# Redesigning a minibinder for a neocarzinostatin family protein

The target is a neocarzinostatin family protein from Streptomyces.

Target sequence: MKHRIKARTVGKGIALASAGFAAALALSTSASAAPSLSVSPNSSLSDGQSVTVSGSGYKPGSTIVLLQCDGDKPQGTACDKQALVAAAADAKGGIKATFTVHKQFTGSNMAGGSGTSKVDCSSGHCYIGATDASHPGAQGAGVVLTFS

Starting binder: QEEEEIYFLKQIVKIILEQFEKNPKLKKDEDIKNYKKLKKYYKEFESGNYQVPEKEIGETLYGIAQAIEEAAAQQ

In silico complex, binder last:
């Protein structure tokens, strides 16, 4: 029996997403068919630069949300929600979207908590992550961004 | 836990609705129809009804995301 939006996260209704939304990345090694993500360019970036995000291995027809987040915090806990982009996975499980990156932003907790933080991607480690909007408990590896 | 999954989806829906509302170029009847449908789903979430079909929400989110992207491309 399948539940709709309230269906368990990928892999057995893992509501570990409380803290584990970010920690679910550590569990992303569960399958070789895990989604993959690429960002081009991903280095020598300027504030406000547009990049191309491509991905594969997503469930066809799913809505994949892209966020730039602080990689020096638990995963998903300091993300630029104002810059969120949504992409649909095509019949082959692929996505492609344009994303605008920023060197600095107000990080919002997207992993079930509250609060904001100041993120500086020039002195810290930032990434673009991709998450299924309807199944956020498991999340593939993000792409590290390097700013000039 | 299912409550955290619903909370995440609710946040995503809210963010997408706000992006639509800020975009002056989203004027096609199809886009407005999708916006109204997604707004209805958001109100269901706020009232505690979490039984909204996953497929319908996903299709609606995708439709709005495409419209936002198309509007940006029209410059």
């Amino acid at each position: 029996m399948k539940h709709r939006i309230k269906a368990r996260t990928v892999g057995k209704g893992i509501a570990l997403a409380s803290a584990g939304f970010a920690a679910a990345l550590a569990l992303s090694t569960s399958a070789s068919a895990a989604p993959s993500l690429s960002v081009s360019p991903n280095s020598s970036l300027s504030d406000g630069q547009s990049v191309t995000v491509s991905g594969s291995g997503y469930k066809p027809g799913s809505t994949i949300v892209l966020l730039q987040c602080d990689g020096d915090k638990p995963q998903g806990t300091a993300c630029d929600k104002q810059a969120l982009v949504a992409a649909a996975a095509d019949a082959k499980g692929g996505i492609k979207a344009t994303f605008t990156v920023h060197k600095q932003f107000t990080g919002s907790n997207m992993a079930g908590g509250s609060g904001t933080s100041k993120v500086d991607c020039s002195s810290g480690h930032c990434y673009i992550g991709a998450t299924d909007a309807s199944h956020p408990g498991a999340q593939g590896a993000g792409v590290v961004l390097t700013f000039s | 836990q299912e409550e955290e999954e619903i909370y995440f989806l609710k946040q995503i829906v809210k963010i997408i609705l706000e992006q639509f509302e800020k975009n002056p170029k989203l004027k096609k009847d199809e886009d407005i129809k999708n916006y109204k449908k997604l707004k209805k789903y958001y109100k269901e979430f706020e009232s505690g009804n979490y039984q909204v079909p996953e497929k319908e929400i996903g299709e609606t989110l995708y439709g709005i995301a495409q419209a936002i992207e198309e509007a940006a491309a029209q410059q």

All structures and binding outcomes here are computer predictions, not measurements.

## 1. Q19K/G58H

The binder's Gln19, in helix 1, hydrogen-bonds to the backbone of target Leu84, while Gly58, in helix 3, makes a backbone hydrogen bond to target Thr63. With both replaced, computed binding goes up, and this becomes the working design.

The binder shifts, and Lys19 bonds to the backbone of target Gln82. His58 keeps the Thr63 link, rests against target Ser62 and hydrogen-bonds to Ser134. A side chain in place of glycine plausibly fills empty space, though either replacement could be responsible.

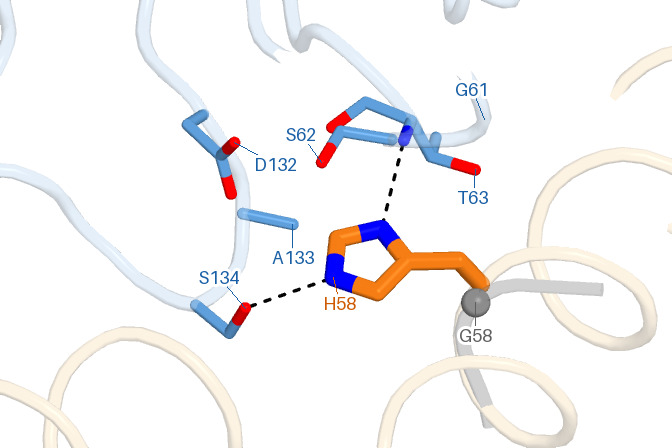
G58H near target Ser62, Thr63 and Ser134, with the old side chain gray, the new one orange and target residues blue. The close-ups each come from a single predicted structure, whose polar contacts are dashed; some don't hold up in repeat predictions, and the text doesn't count them.

## 2. E5Y/K19D

Glu5, in helix 1, lies against the target's loop residue Pro136, and Lys19 holds Gln82. Computed binding drops sharply.

No reliable placement emerges, so the cause is unclear. Aspartate may be too short to stand in for lysine, or tyrosine may fit poorly.

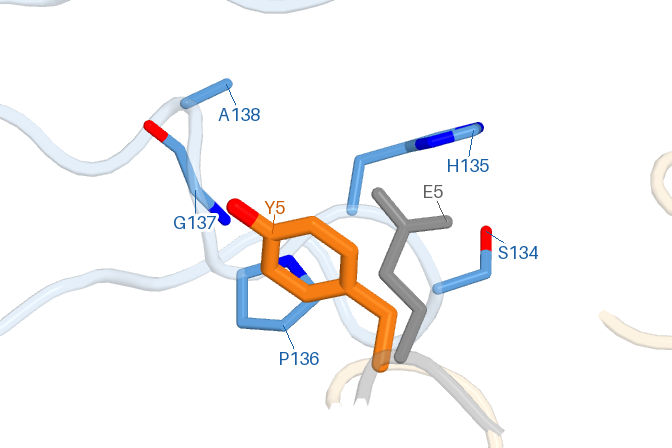
E5Y, overlaid on the earlier pose, near target Ser134, His135 and Pro136.

## 3. Q11F/E54L

Gln11, in helix 1, touches target Met110 and bonds to its backbone. Glu54, in helix 3, forms a salt bridge with target Lys59 and hydrogen bonds with Ser134 and His135. This pair sends computed binding far down.

The binder moves, with Phe11 still against Met110 but Leu54 making no lasting contact. Neither greasy side chain can supply the old polar bonds, which may explain the loss.

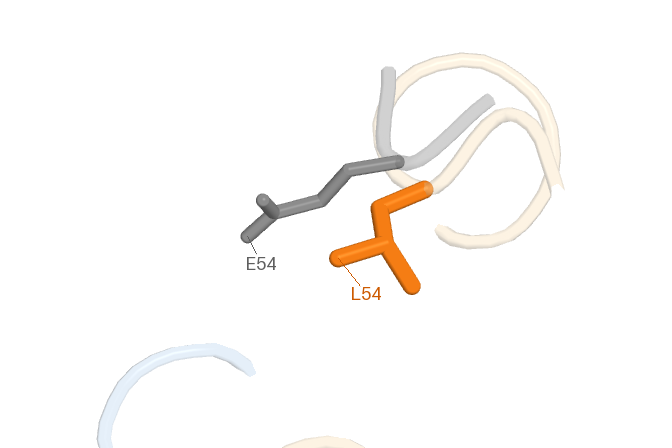
E54L, with the old binder overlaid on the new pose and no target residue close enough to draw.

## 4. I12V/K19Y

Ile12, in helix 1, meets Val65 on a target strand, and Lys19 bonds to Gln82. The result is a steep fall in computed binding.

The complex has no dependable arrangement. Valine might leave a hydrophobic gap, while tyrosine removes a flexible, charged group, and the two effects cannot be separated.

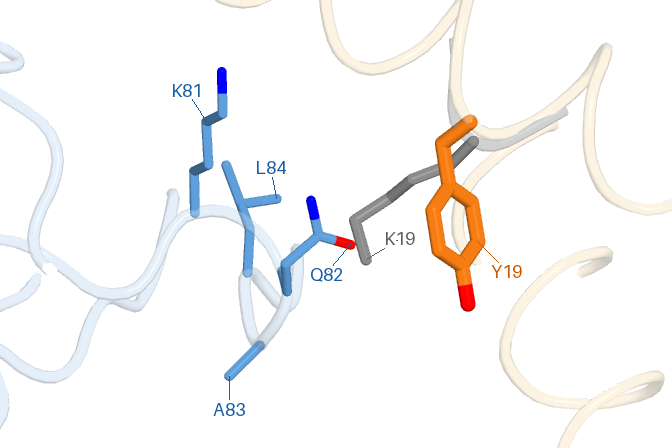
K19Y, overlaid on the earlier pose, near target Lys81, Gln82 and Leu84.

## 5. F8M/A65Q

Phe8, in helix 1, nestles among target Met110, Thr131, Ala133 and Pro136. Binder Ala65, in helix 3, only grazes target Ala86. Computed binding goes down heavily.

The binder's position becomes uncertain. Flexible methionine may fill the site less well than a flat ring, or glutamine may crowd the target strand.

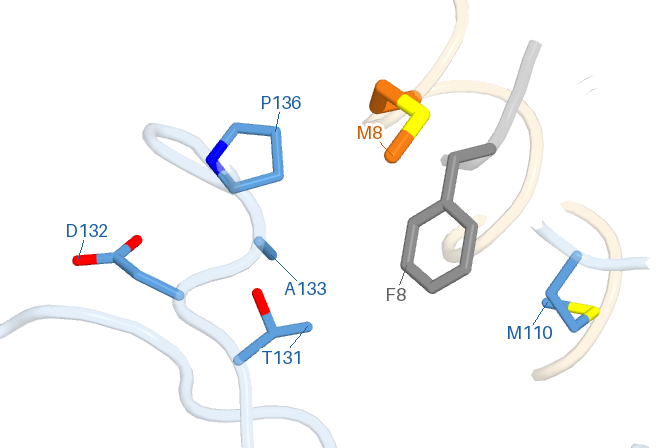
F8M among target Met110, Thr131, Ala133 and Pro136.

## 6. K14E

Lys14, in helix 1, has no stable contact with the target. Reversing its charge leaves computed binding about level, and the working design stands.

Glu14 forms a salt bridge with target Lys81, but the binder shifts, and Phe8 and Leu9 lose target Ala133. The gains and losses may cancel.

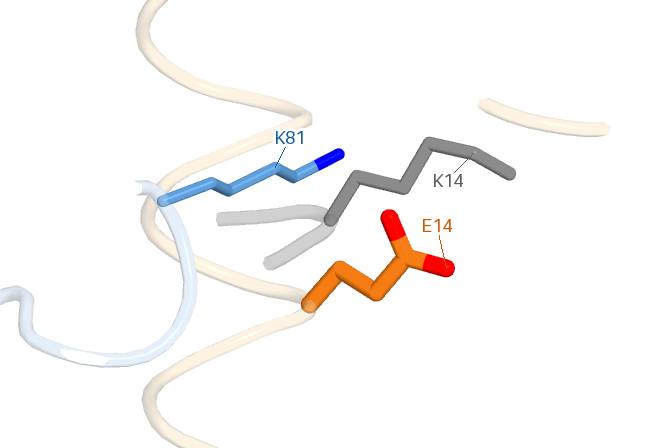
K14E beside target Lys81.

## 7. H58L

The binder's His58 contacts target Ser62, Thr63 and Ser134. With leucine there, computed binding hardly moves, so histidine stays.

Leu58 simply leans on Thr63, while binder Ile12 and Ile16 pick up target Leu84. Histidine's hydrogen bonds therefore appear dispensable in this setting.

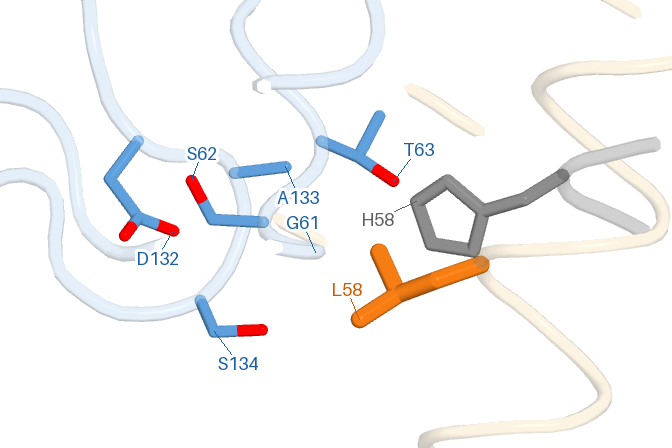
H58L near target Ser62, Thr63 and Ser134.

## 8. L9V/Y62L

Leu9, in helix 1, touches target Ala133, and Tyr62, in helix 3, lies across the target's strand residues Thr63, Ala86, Ala87 and Ala88. Computed binding goes down.

Val9 scarcely reaches Ala133, and Phe8 loses target Met110. Leu62 keeps all of tyrosine's partners, but the two smaller side chains may cover less surface.

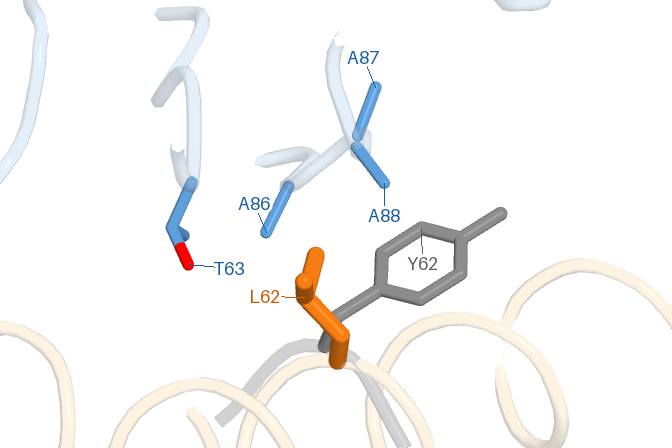
Y62L against target Thr63, Ala86, Ala87 and Ala88.

## 9. Q11N

Binder Gln11 rests on target Met110 and bonds to its backbone. Shortening it makes little difference to computed binding, and the replacement is not kept.

Asn11 just brushes target Asn109 and Met110, suggesting that the lost hydrogen bond contributes little here.

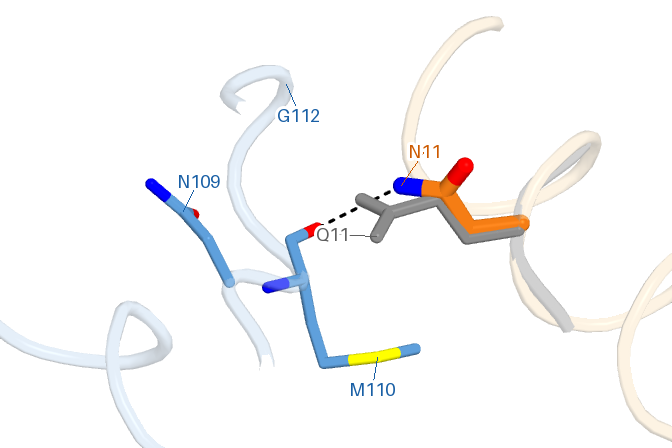
Q11N near target Asn109, Met110 and Gly112, with the old binder overlaid on the new pose.

## 10. E5R

Binder Glu5 sits against target Pro136. With arginine, computed binding rises, giving a new working design.

Arg5 touches the same proline and gains no salt bridge, but the binder resettles. Tyr7 reaches target Met110, Lys19 bonds to the Leu84 backbone, and His58 meets Ala133, while Phe8 and Leu9 leave it. The benefit may come from this repositioning, since the local contact does not explain it.

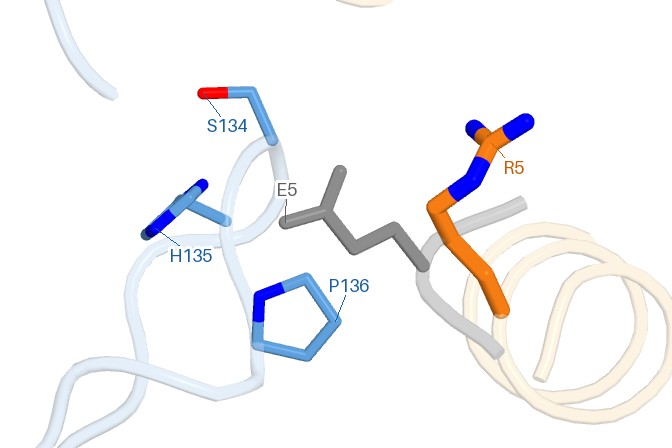
E5R beside target Ser134, His135 and Pro136.

## 11. I16M/E69V

Ile16, in helix 1, touches target Ala86, and Glu69, in helix 3, hydrogen-bonds to the backbone of target Ala88. Together the replacements lower computed binding.

Met16 retains its partner, whereas Val69 only skims Ala86. Losing the bond to the strand is a plausible cost, though methionine may contribute.

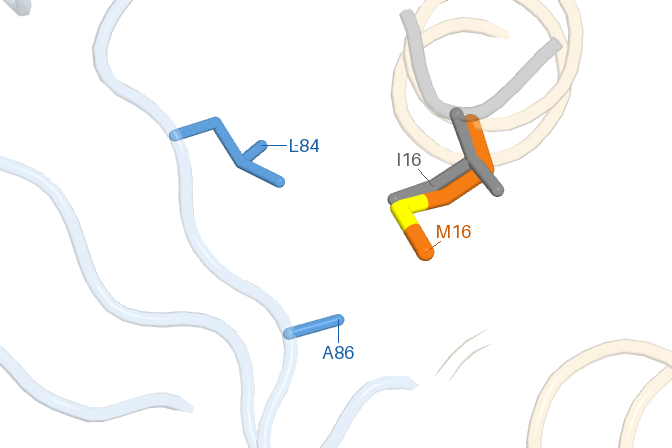
I16M near target Leu84 and Ala86.

## 12. F8N/Y62T

Binder Phe8 now contacts target Val65, Met110, Thr131 and Pro136. Tyr62 spans target Gly61, Ser62, Ala88 and Ala89, with hydrogen bonds to Thr63 and Ala89. Computed binding plunges.

In the shifted complex, Asn8 has no steady partner and binder Tyr7 loses its hold. Thr62 still touches the strands but makes neither hydrogen bond. Removing a large ring from each helix probably strips away too much buried surface.

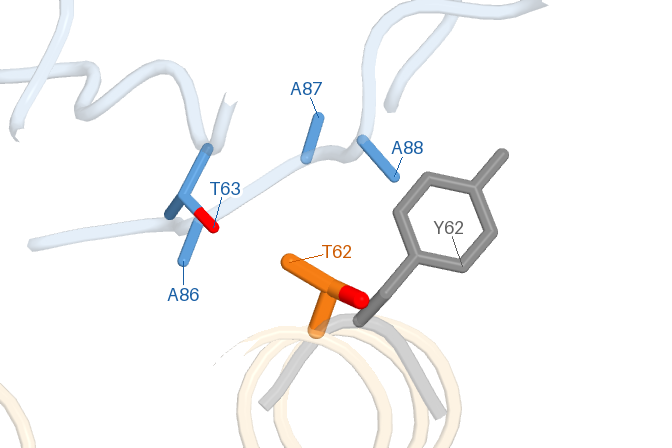
Y62T near target Thr63, Ala86 and Ala88, with the old binder overlaid on the new pose.

## 13. I12Q

Binder Ile12 sits against target Val65 and Ala133. This single replacement takes computed binding down a long way.

No convincing complex is predicted. Glutamine's polar amide is probably ill suited to these nonpolar neighbors. Design 4 hints that size matters too, although it also changed Lys19.

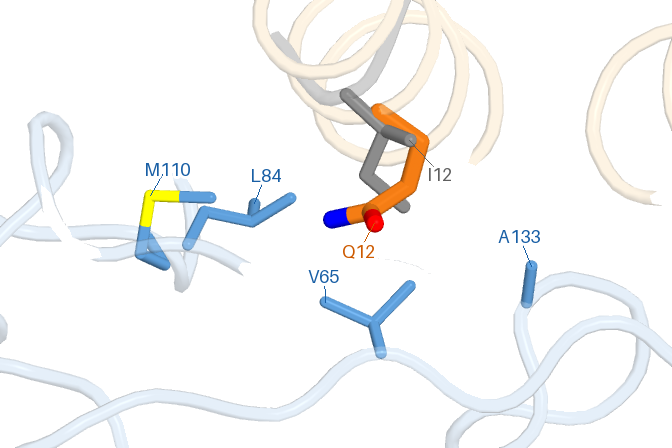
I12Q, overlaid on the earlier pose, near target Val65, Leu84, Met110 and Ala133.

## 14. Y7Q

Tyr7, in helix 1, covers the target's loop residues Met110 and Gly112. Computed binding is much lower with glutamine.

The binder shifts, and Gln7 finds no lasting contact. A broad ring can lie flat over glycine's exposed backbone, which may be what this loop requires.

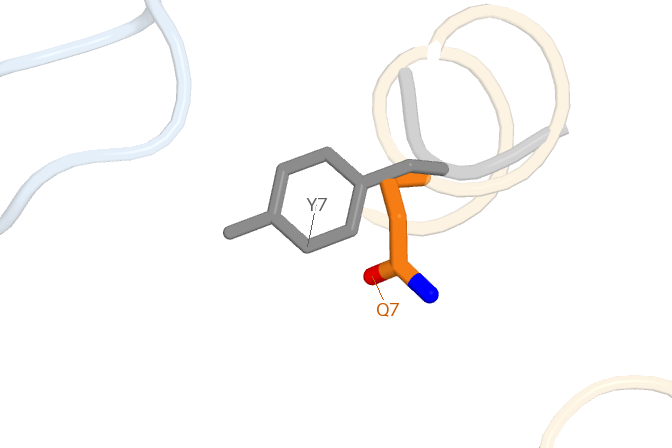
Y7Q, with the old binder overlaid on the new pose and no target residue close enough to draw.

## 15. R5F/H58N

Binder Arg5 touches target Pro136, and His58 lies against Ala133 and Ser134 in the same loop. A large decline in computed binding follows.

The binder moves, with Phe5 touching Ser134 and Pro136 and Asn58 keeping only a hydrogen bond to Ser134. Position 58 may need more bulk, or position 5 may disfavor rings, as design 2 also hints.

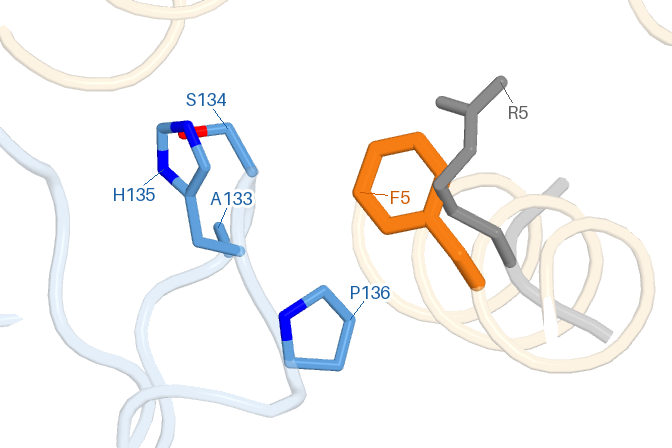
R5F near target Ala133, Ser134 and Pro136.

## 16. K14E/E18Q

Neither Lys14 nor Glu18, both in helix 1, holds a steady contact with the target. Computed binding goes up, and the pair joins the working design.

Glu14 forms a salt bridge with target Lys81, and Gln18 lightly meets Gln82. Binder Gln11 and Ile15 also gain contacts with this short target helix. K14E alone changed little in design 6, so its value may depend on Arg5 or on removing the neighboring negative charge at position 18.

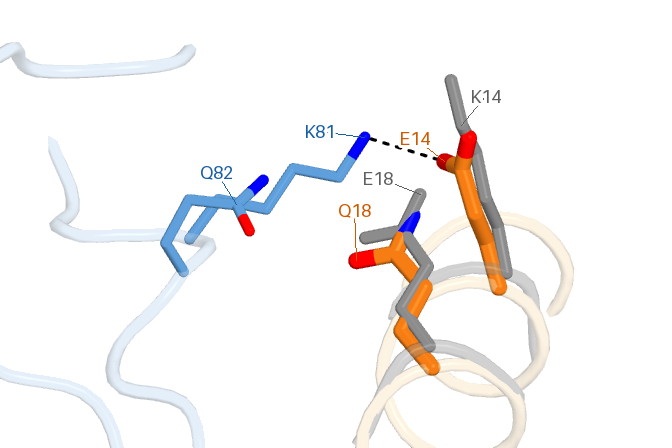
K14E/E18Q beside target Lys81 and Gln82.

## 17. R5E/Q11N

Binder Arg5 touches target Pro136, while Gln11 hydrogen-bonds to Lys81 and rests on Met110. Computed binding falls substantially, so the working design is unchanged.

Glu5 keeps the proline, but Asn11 no longer reaches Lys81. Glu14 loses its salt bridge, and Tyr7 loses Met110. Undoing the gain of design 10 probably hurts, and glutamine's length may matter more than in design 9 now that it engages Lys81.

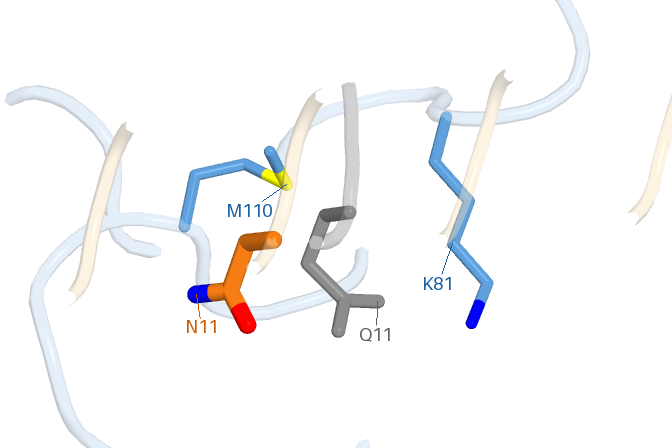
Q11N near target Lys81 and Met110.

## What this target wants

The best design is design 16, which carries E5R/K14E/E18Q/Q19K/G58H. Its computed binding is far above that of the start, and its interface is predicted with confidence.

Final binder: QEEERIYFLKQIVEIILQKFEKNPKLKKDEDIKNYKKLKKYYKEFESGNYQVPEKEIHETLYGIAQAIEEAAAQQ

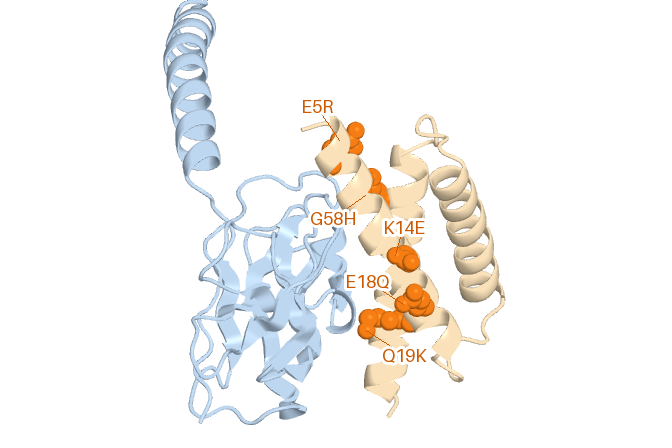
The final complex, with the target pale blue, the binder pale orange and side chains that differ from the start as orange spheres.

The predictions favor a hydrophobic center on binder helix 1: an aromatic ring at position 7 over target Met110 and Gly112, and isoleucine at 12 against Val65 and Ala133. Phe8, between Met110 and Pro136, also looks important, though it was only replaced alongside other residues.

On helix 3, they favor Tyr62 across the target strands and Glu69 bonding to the Ala88 backbone, again on evidence from paired replacements. At position 58, histidine and leucine fared alike when compared.

Around the center, long polar side chains are preferred: Arg5 by target Pro136, Gln11 and Glu14 at Lys81, neutral Gln18 near Gln82, and Lys19 at the Leu84 backbone.

The clearest thing to avoid is a polar side chain such as glutamine at 7 or 12. Shrinking the rings at 8 and 62, or trading hydrogen-bonding residues for greasy ones, also accompanies weaker predicted binding.